Editing a minibinder against a DUF600 family protein

The surface this binder covers is a stretch of beta sheet, with neighbouring loops and helices, on a DUF600 family protein from Actinomycetes. The binder is a miniprotein of 63 residues. All structures and effects on binding described here are computed rather than measured, and may be mistaken.

Target sequence: MTTPMPPDEQYRLLGEATKVVLEQAPAGWQRIIMDYLTLGGKVNVGASAMLADGRVVRLSPPRTLAPLFSELRSGMYTQDVGTWYSFRLIVDPPDTFSVKYNYNDLPSFPSAPEREHFQREQERFPRSPENMPDWFQRGLQG

Starting binder sequence: QIYPDAFDFAREFLGERGLALSQYEYMEDDSIEEQIEYVASKIKDKKIAEEFLREAREYFKKQ

Folding the sequences together gives this model.
């Protein structure tokens, strides 16, 4: 049944992810942003750091983050309602983080998801039709 | 050092050359070779891309 991961466990996983990302933080960093997008096994991840002088340094998020985000995503699933498709993690010094989840908008994949990705998403994290975004229903049609 | 996939190998390889792969896409079930080809396609410098292909393929052949 629907037993969503409690908020303190969600924060623990995000805290672990934050520690991993901070291993790449350049000297003088003032903000890190990481975006994680997923749909039916398709994943896009990117991260950058903003320095005090306004420069933006691109970071390379390690694949070791994938199990953390998979656990978070599965744990936040609510039967018939779904789970999020993407999040933005914002980290401020020294290690303060905040997160914003996207439950209903098409994630901005550079390579458009295909029908198989929508089918796999619905198999793994089913939503009732009333909770499926229009773009998701269209993706299932091909 | 042991790299579990081509993206972790690429992070070290590119980092040694002052480069980074800052955004990437993948399928959860991509093979190592598919990952290698993806990373190489994102390296703008042709010589570095060819070196990456050779070194990554050699590393993962031993695994």

Each candidate is made from the best design so far, called the parent, and replaces it only if predicted to do better. Edits always refer to the binder. The first parent is the starting design, which cannot be placed reliably on the target.

The first candidate carries E12V in the first helix and A20V in a loop, and it far outperforms the parent in silico. A defined complex emerges, with binder Val20 resting against the target's Arg58, Leu59 and Ser60, while binder Val12 makes no lasting contact. Valine plausibly covers this patch better than alanine, though the edits are not tested separately. Both are carried forward.

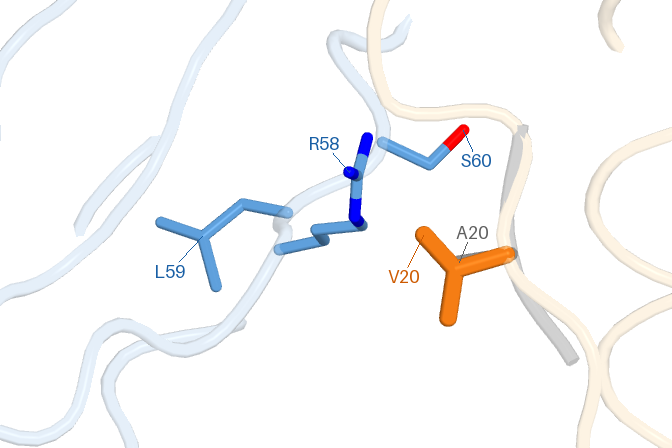
A20V is shown with the old side chain in gray, the new one in orange, and target Arg58, Leu59 and Ser60 in blue. Throughout, dashed lines are the polar contacts of just the one model drawn; the text goes by what most predictions agree on, which may be fewer bonds.

Next, M27D in the binder's strand and K61A in its third helix are predicted to improve binding. The methionine lies against target Gly41, Lys42 and His117; aspartate instead hydrogen-bonds to His117 and forms a salt bridge with target Arg120. An acid seems well suited to this basic corner. Binder Glu25 also gains a hydrogen bond to the backbone of target Ser111, while binder position 61 stays off the interface. This candidate becomes the parent.

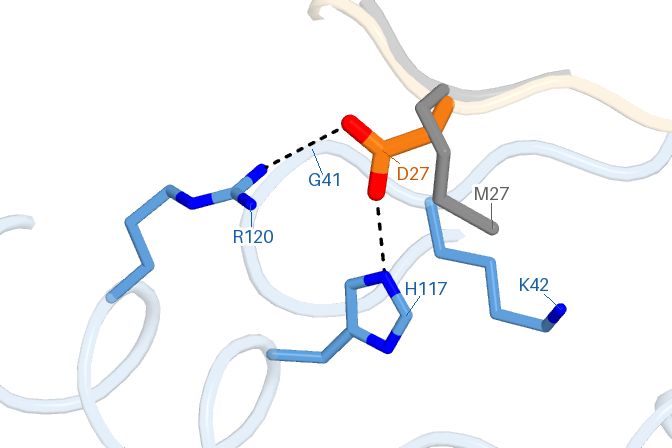
M27D is shown with target Gly41, Lys42, His117 and Arg120.

With Q23E in the strand and I32T in the second helix, predicted binding is much weaker. Glutamate keeps the glutamine's hydrogen bond to target Asn44 and its packing against Asn44 and Gly46, and neither residue at binder position 32 steadily engages the target. The contacts do not explain the loss, and the parent stays.

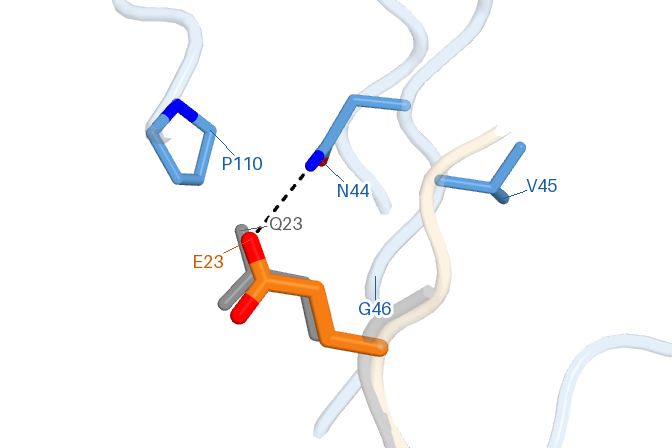
Q23E is shown with target Asn44, Val45, Gly46 and Pro110.

S22L, just before the strand, and Y26A, within it, are predicted to impair binding severely. In the parent, binder Ser22 pairs backbones with target Ala47 and hydrogen-bonds to target Arg58, while binder Tyr26 pairs with target Val43 and leans on it and Arg63. The candidate has no reliable placement, perhaps because it loses both a small polar group and a broad ring.

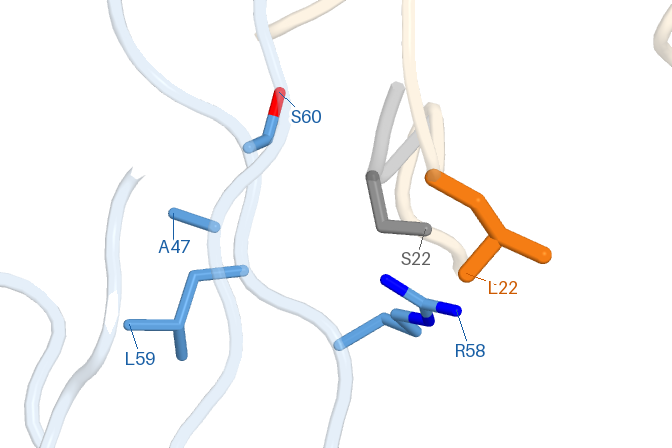
S22L is shown with target Ala47, Arg58, Leu59 and Ser60.

The candidate with Y24R and D27P, both in the strand, underperforms badly in silico and finds no clear binding position. The parent's Tyr24 pairs backbones with target Val45, packs among Val45, Pro61 and Arg63, and hydrogen-bonds to the Pro61 backbone. Arginine may bring positive charge near target Arg63, while proline removes an acid and may distort the strand.

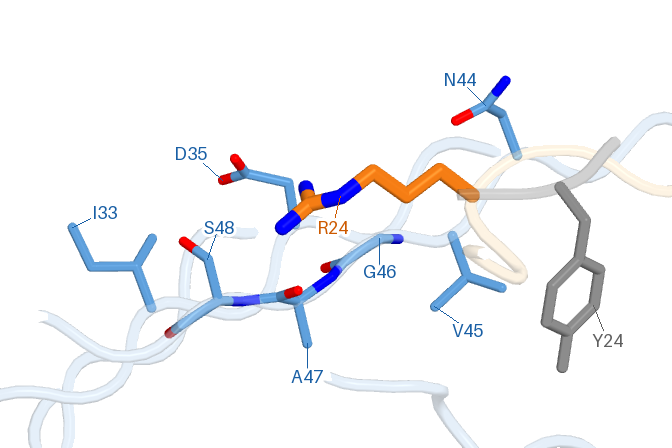
Y24R is laid onto the parent's pose near target Asn44, Val45, Gly46 and Ala47.

D27S, together with S41K in the second helix, is predicted to destabilize the complex greatly. Serine keeps the hydrogen bond to target His117 but cannot form the salt bridge with Arg120. Binder position 41 makes no steady contact either way, so the lost negative charge is a likely cause.

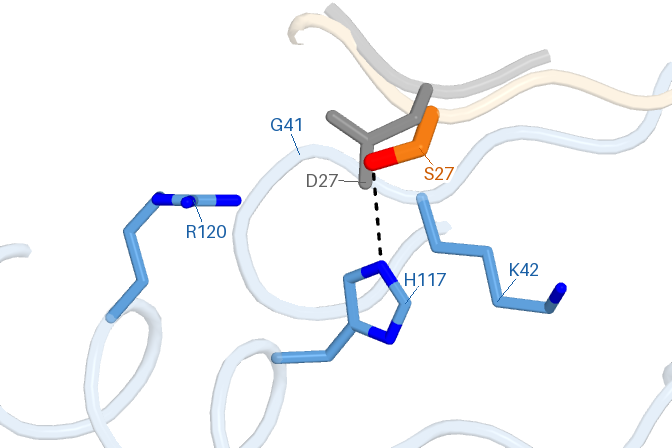
D27S is shown with target Gly41, Lys42, His117 and Arg120.

Combining V20W and D27Y gives far weaker predicted binding, with no dependable model of the complex. Tryptophan may be too bulky for the valine's place against target Arg58 to Ser60, and tyrosine offers no charge to target Arg120. Either edit could be responsible.

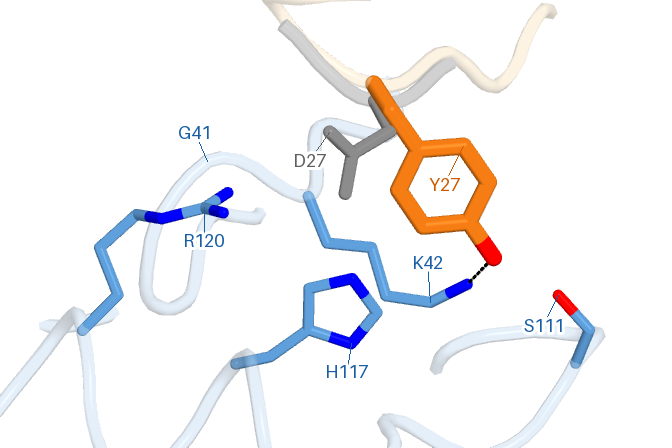
D27Y is shown with target Lys42, Ser111, His117 and Arg120.

The strand edits Y24V and Y26T greatly underperform in silico. Both new residues keep their backbone bonds, to target Val45 and Val43, but the rings' packing against those valines, Pro61 and Arg63 disappears. Binder Ser22 also loses its pairing with target Ala47. Valine and threonine suit strands, yet backbone pairing alone appears insufficient.

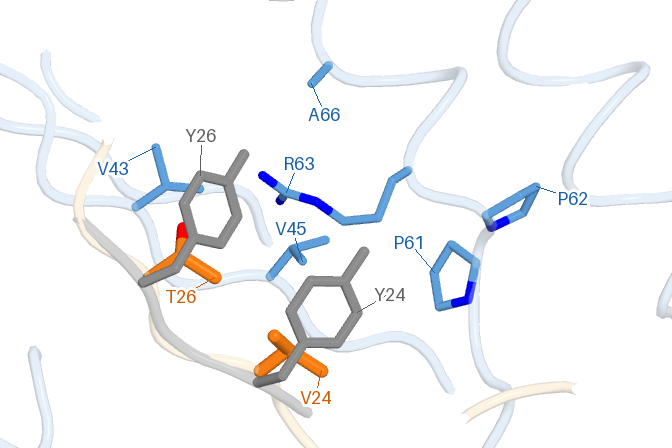
Y24V and Y26T are shown with target Val43, Val45, Pro61 and Arg63.

F7E in the first helix, paired with D27Q, is predicted to impair binding sharply. The parent's Phe7 lies against target Arg63, and glutamate removes that aromatic face. Glutamine cannot replace the salt bridge to target Arg120. The candidate's position is too uncertain to reveal new contacts.

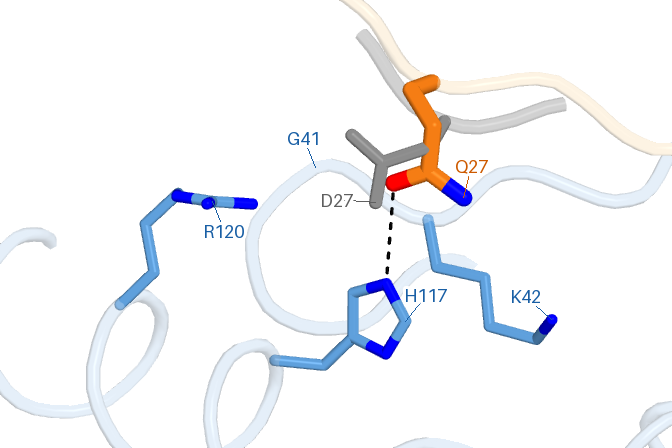
D27Q is shown with target Gly41, Lys42, His117 and Arg120.

With the loop edits L21Y and S22D, predicted binding is much weaker and no clear complex emerges. The parent's Leu21 hydrogen-bonds through its backbone to target Ser60. Aspartate might seem a natural partner for target Arg58, but this loop may depend more on shape than on charge.

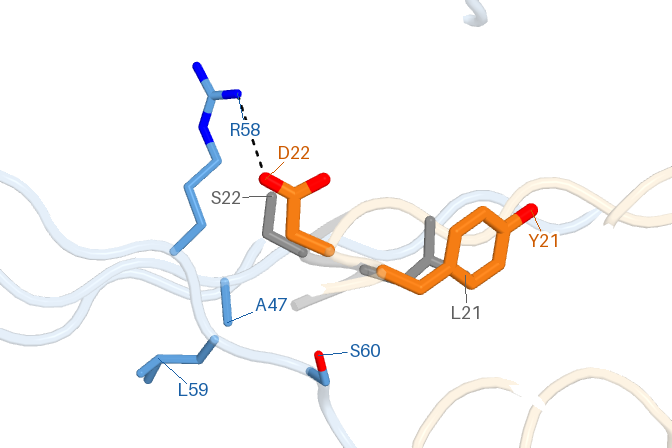
L21Y and S22D are shown with target Ala47, Arg58, Leu59 and Ser60.

R11Y in the first helix and E25Y in the strand are predicted to destabilize the complex severely, leaving its arrangement uncertain. In the parent, binder Arg11 rests on target Ser60, while binder Glu25 forms a salt bridge with target Lys42 and hydrogen bonds with Asn44 and Ser111. Tyrosine probably cannot reproduce that polar network.

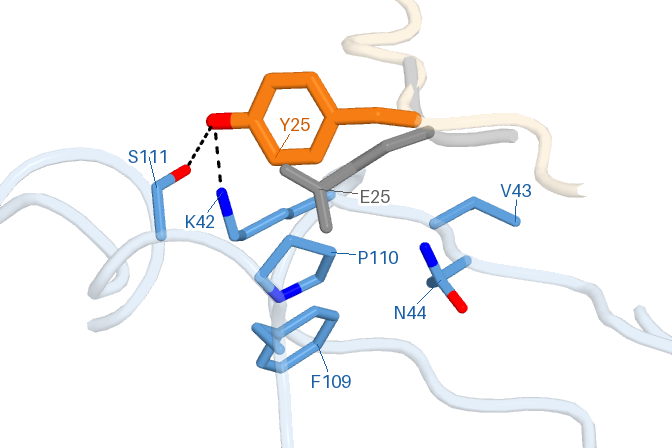
E25Y is shown with target Lys42, Asn44, Pro110 and Ser111.

A40V and E50K, in the second and third helices, underperform in silico. Neither position holds a target contact before or after, and binder Glu25 even gains packing against target Pro110. The contacts leave this result unexplained.

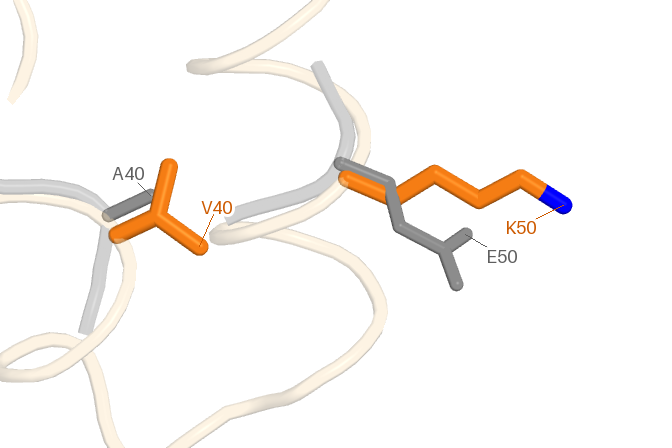
A40V and E50K are shown, with no target residue close enough to draw.

D27E and the adjacent loop edit E28P are predicted to impair binding greatly. Binder Glu27 still bonds to target His117 but loses the salt bridge with Arg120, suggesting that length matters alongside charge. Proline, lacking both an acid and a backbone NH, gives up binder Glu28's salt bridges to target Arg120 and Arg124 and its backbone bond with Gly41.

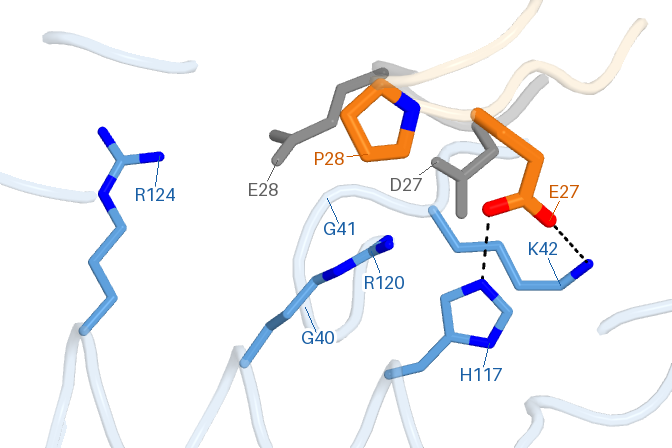
D27E and E28P are shown with target Gly41, His117, Arg120 and Arg124.

For R11H with L21R, predicted binding is far weaker and the placement unreliable. Both parent residues contact target Ser60. The new arginine may be unwelcome near target Arg58, but that is conjecture.

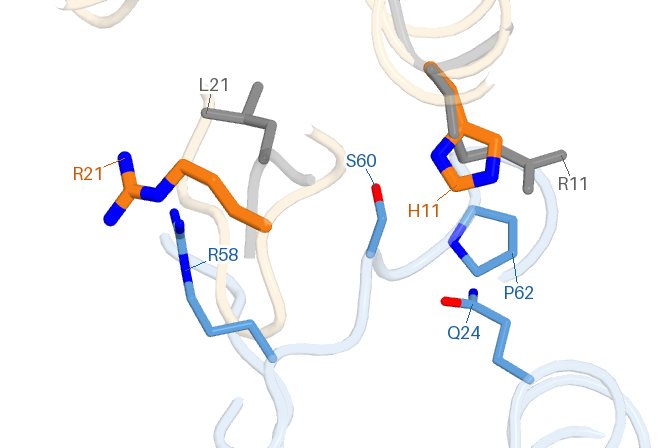
R11H and L21R are laid onto the parent's pose near target Arg58, Ser60 and Pro62.

P4I, in the opening loop, and I32T are predicted to stabilize the complex. Unlike the proline, binder Ile4 settles against target Arg63 and Thr64. Binder Tyr24 gains a hydrogen bond to that arginine, although binder Leu21 loses its bond to target Ser60. Binder Thr32 stays off the interface, so the added packing is the likelier, though unproven, cause. Both edits enter the new parent.

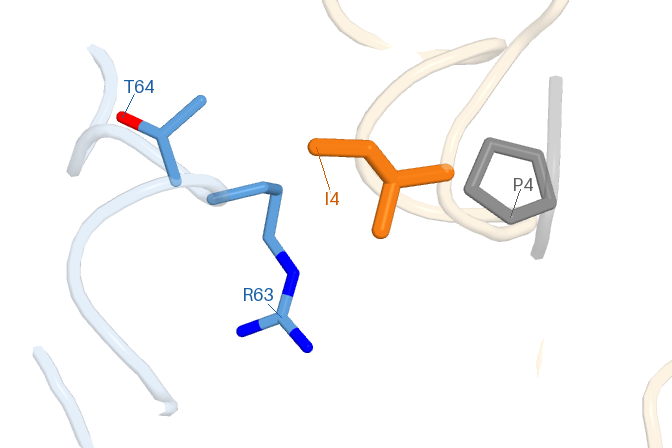
P4I is shown with target Arg63 and Thr64.

The reversions V20A and T32I underperform heavily in silico. Alanine only grazes target Arg58 and Ser60, and binder Ile4 and Asp8 lose their packing on target Arg63. This fits the idea that binder Val20 helps seat the wider interface.

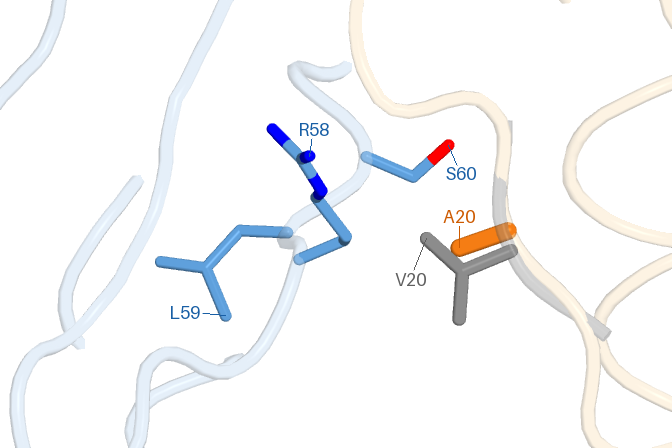
V20A is shown with target Arg58, Leu59 and Ser60.

L21N and D29N, in the loops flanking the strand, make predicted binding much weaker. Binder Asn21 regains the backbone bond to target Ser60, but the binder's neutral Asn29 only brushes target Arg120, where aspartate forms a salt bridge. Losing that bridge may outweigh the gain.

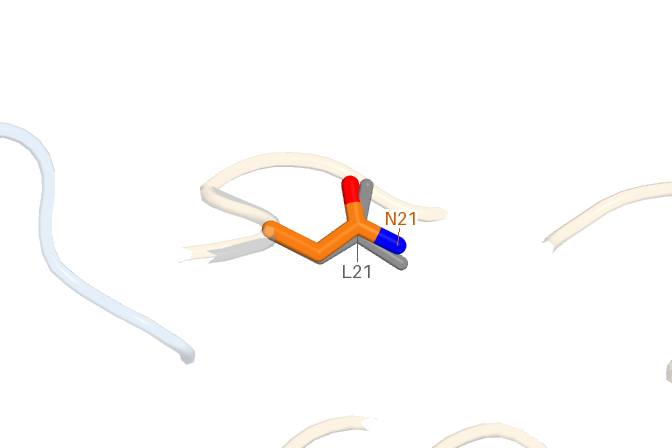
L21N is shown, with no target residue close enough to draw.

Y24F and E25D are predicted to impair binding severely. Without the hydroxyl, binder Phe24 loses the hydrogen bonds to target Pro61 and Arg63. The shorter binder Asp25 keeps only its contact with target Pro110, apparently unable to reach Lys42, Asn44 or Ser111. Even conservative edits can break precise geometry.

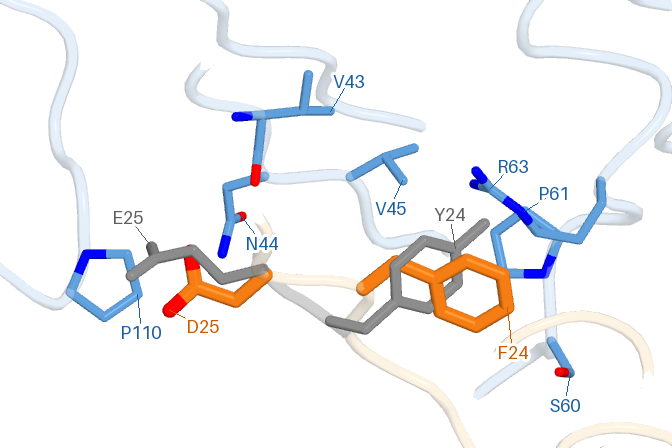
Y24F and E25D are shown with target Asn44, Val45, Pro61, Arg63 and Pro110.

The best design carries P4I, E12V, A20V, M27D, I32T and K61A, and far outperforms the start in silico.

Final binder sequence: QIYIDAFDFARVFLGERGLVLSQYEYDEDDSTEEQIEYVASKIKDKKIAEEFLREAREYFAKQ

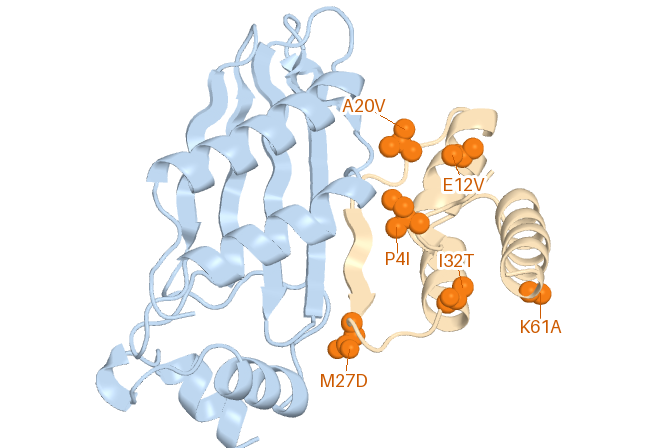
The final complex shows the target in pale blue, the binder in pale orange, and the changed side chains as orange spheres.

The predictions favor a binder whose residues 22, 24, 26 and 28 pair backbones with target Ala47, Val45, Val43 and Gly41. On the binder, they favor a small serine at 22, neutral glutamine at 23, tyrosines at 24 and 26, and a glutamate at 25 long enough to reach target Lys42, Asn44 and Ser111. Binder Asp27, Glu28 and Asp29 supply acids to the corner formed by target His117, Arg120 and Arg124. Binder Val20 adds moderate hydrophobic bulk against target Arg58 to Ser60, while binder Ile4 and Phe7 rest against target Arg63. Since the edits come in pairs, these individual preferences are inferences. The predictions disfavor neutralizing or resizing the acids, trimming the tyrosines, putting proline at the strand's end, and adding large or charged side chains at binder positions 20 to 22.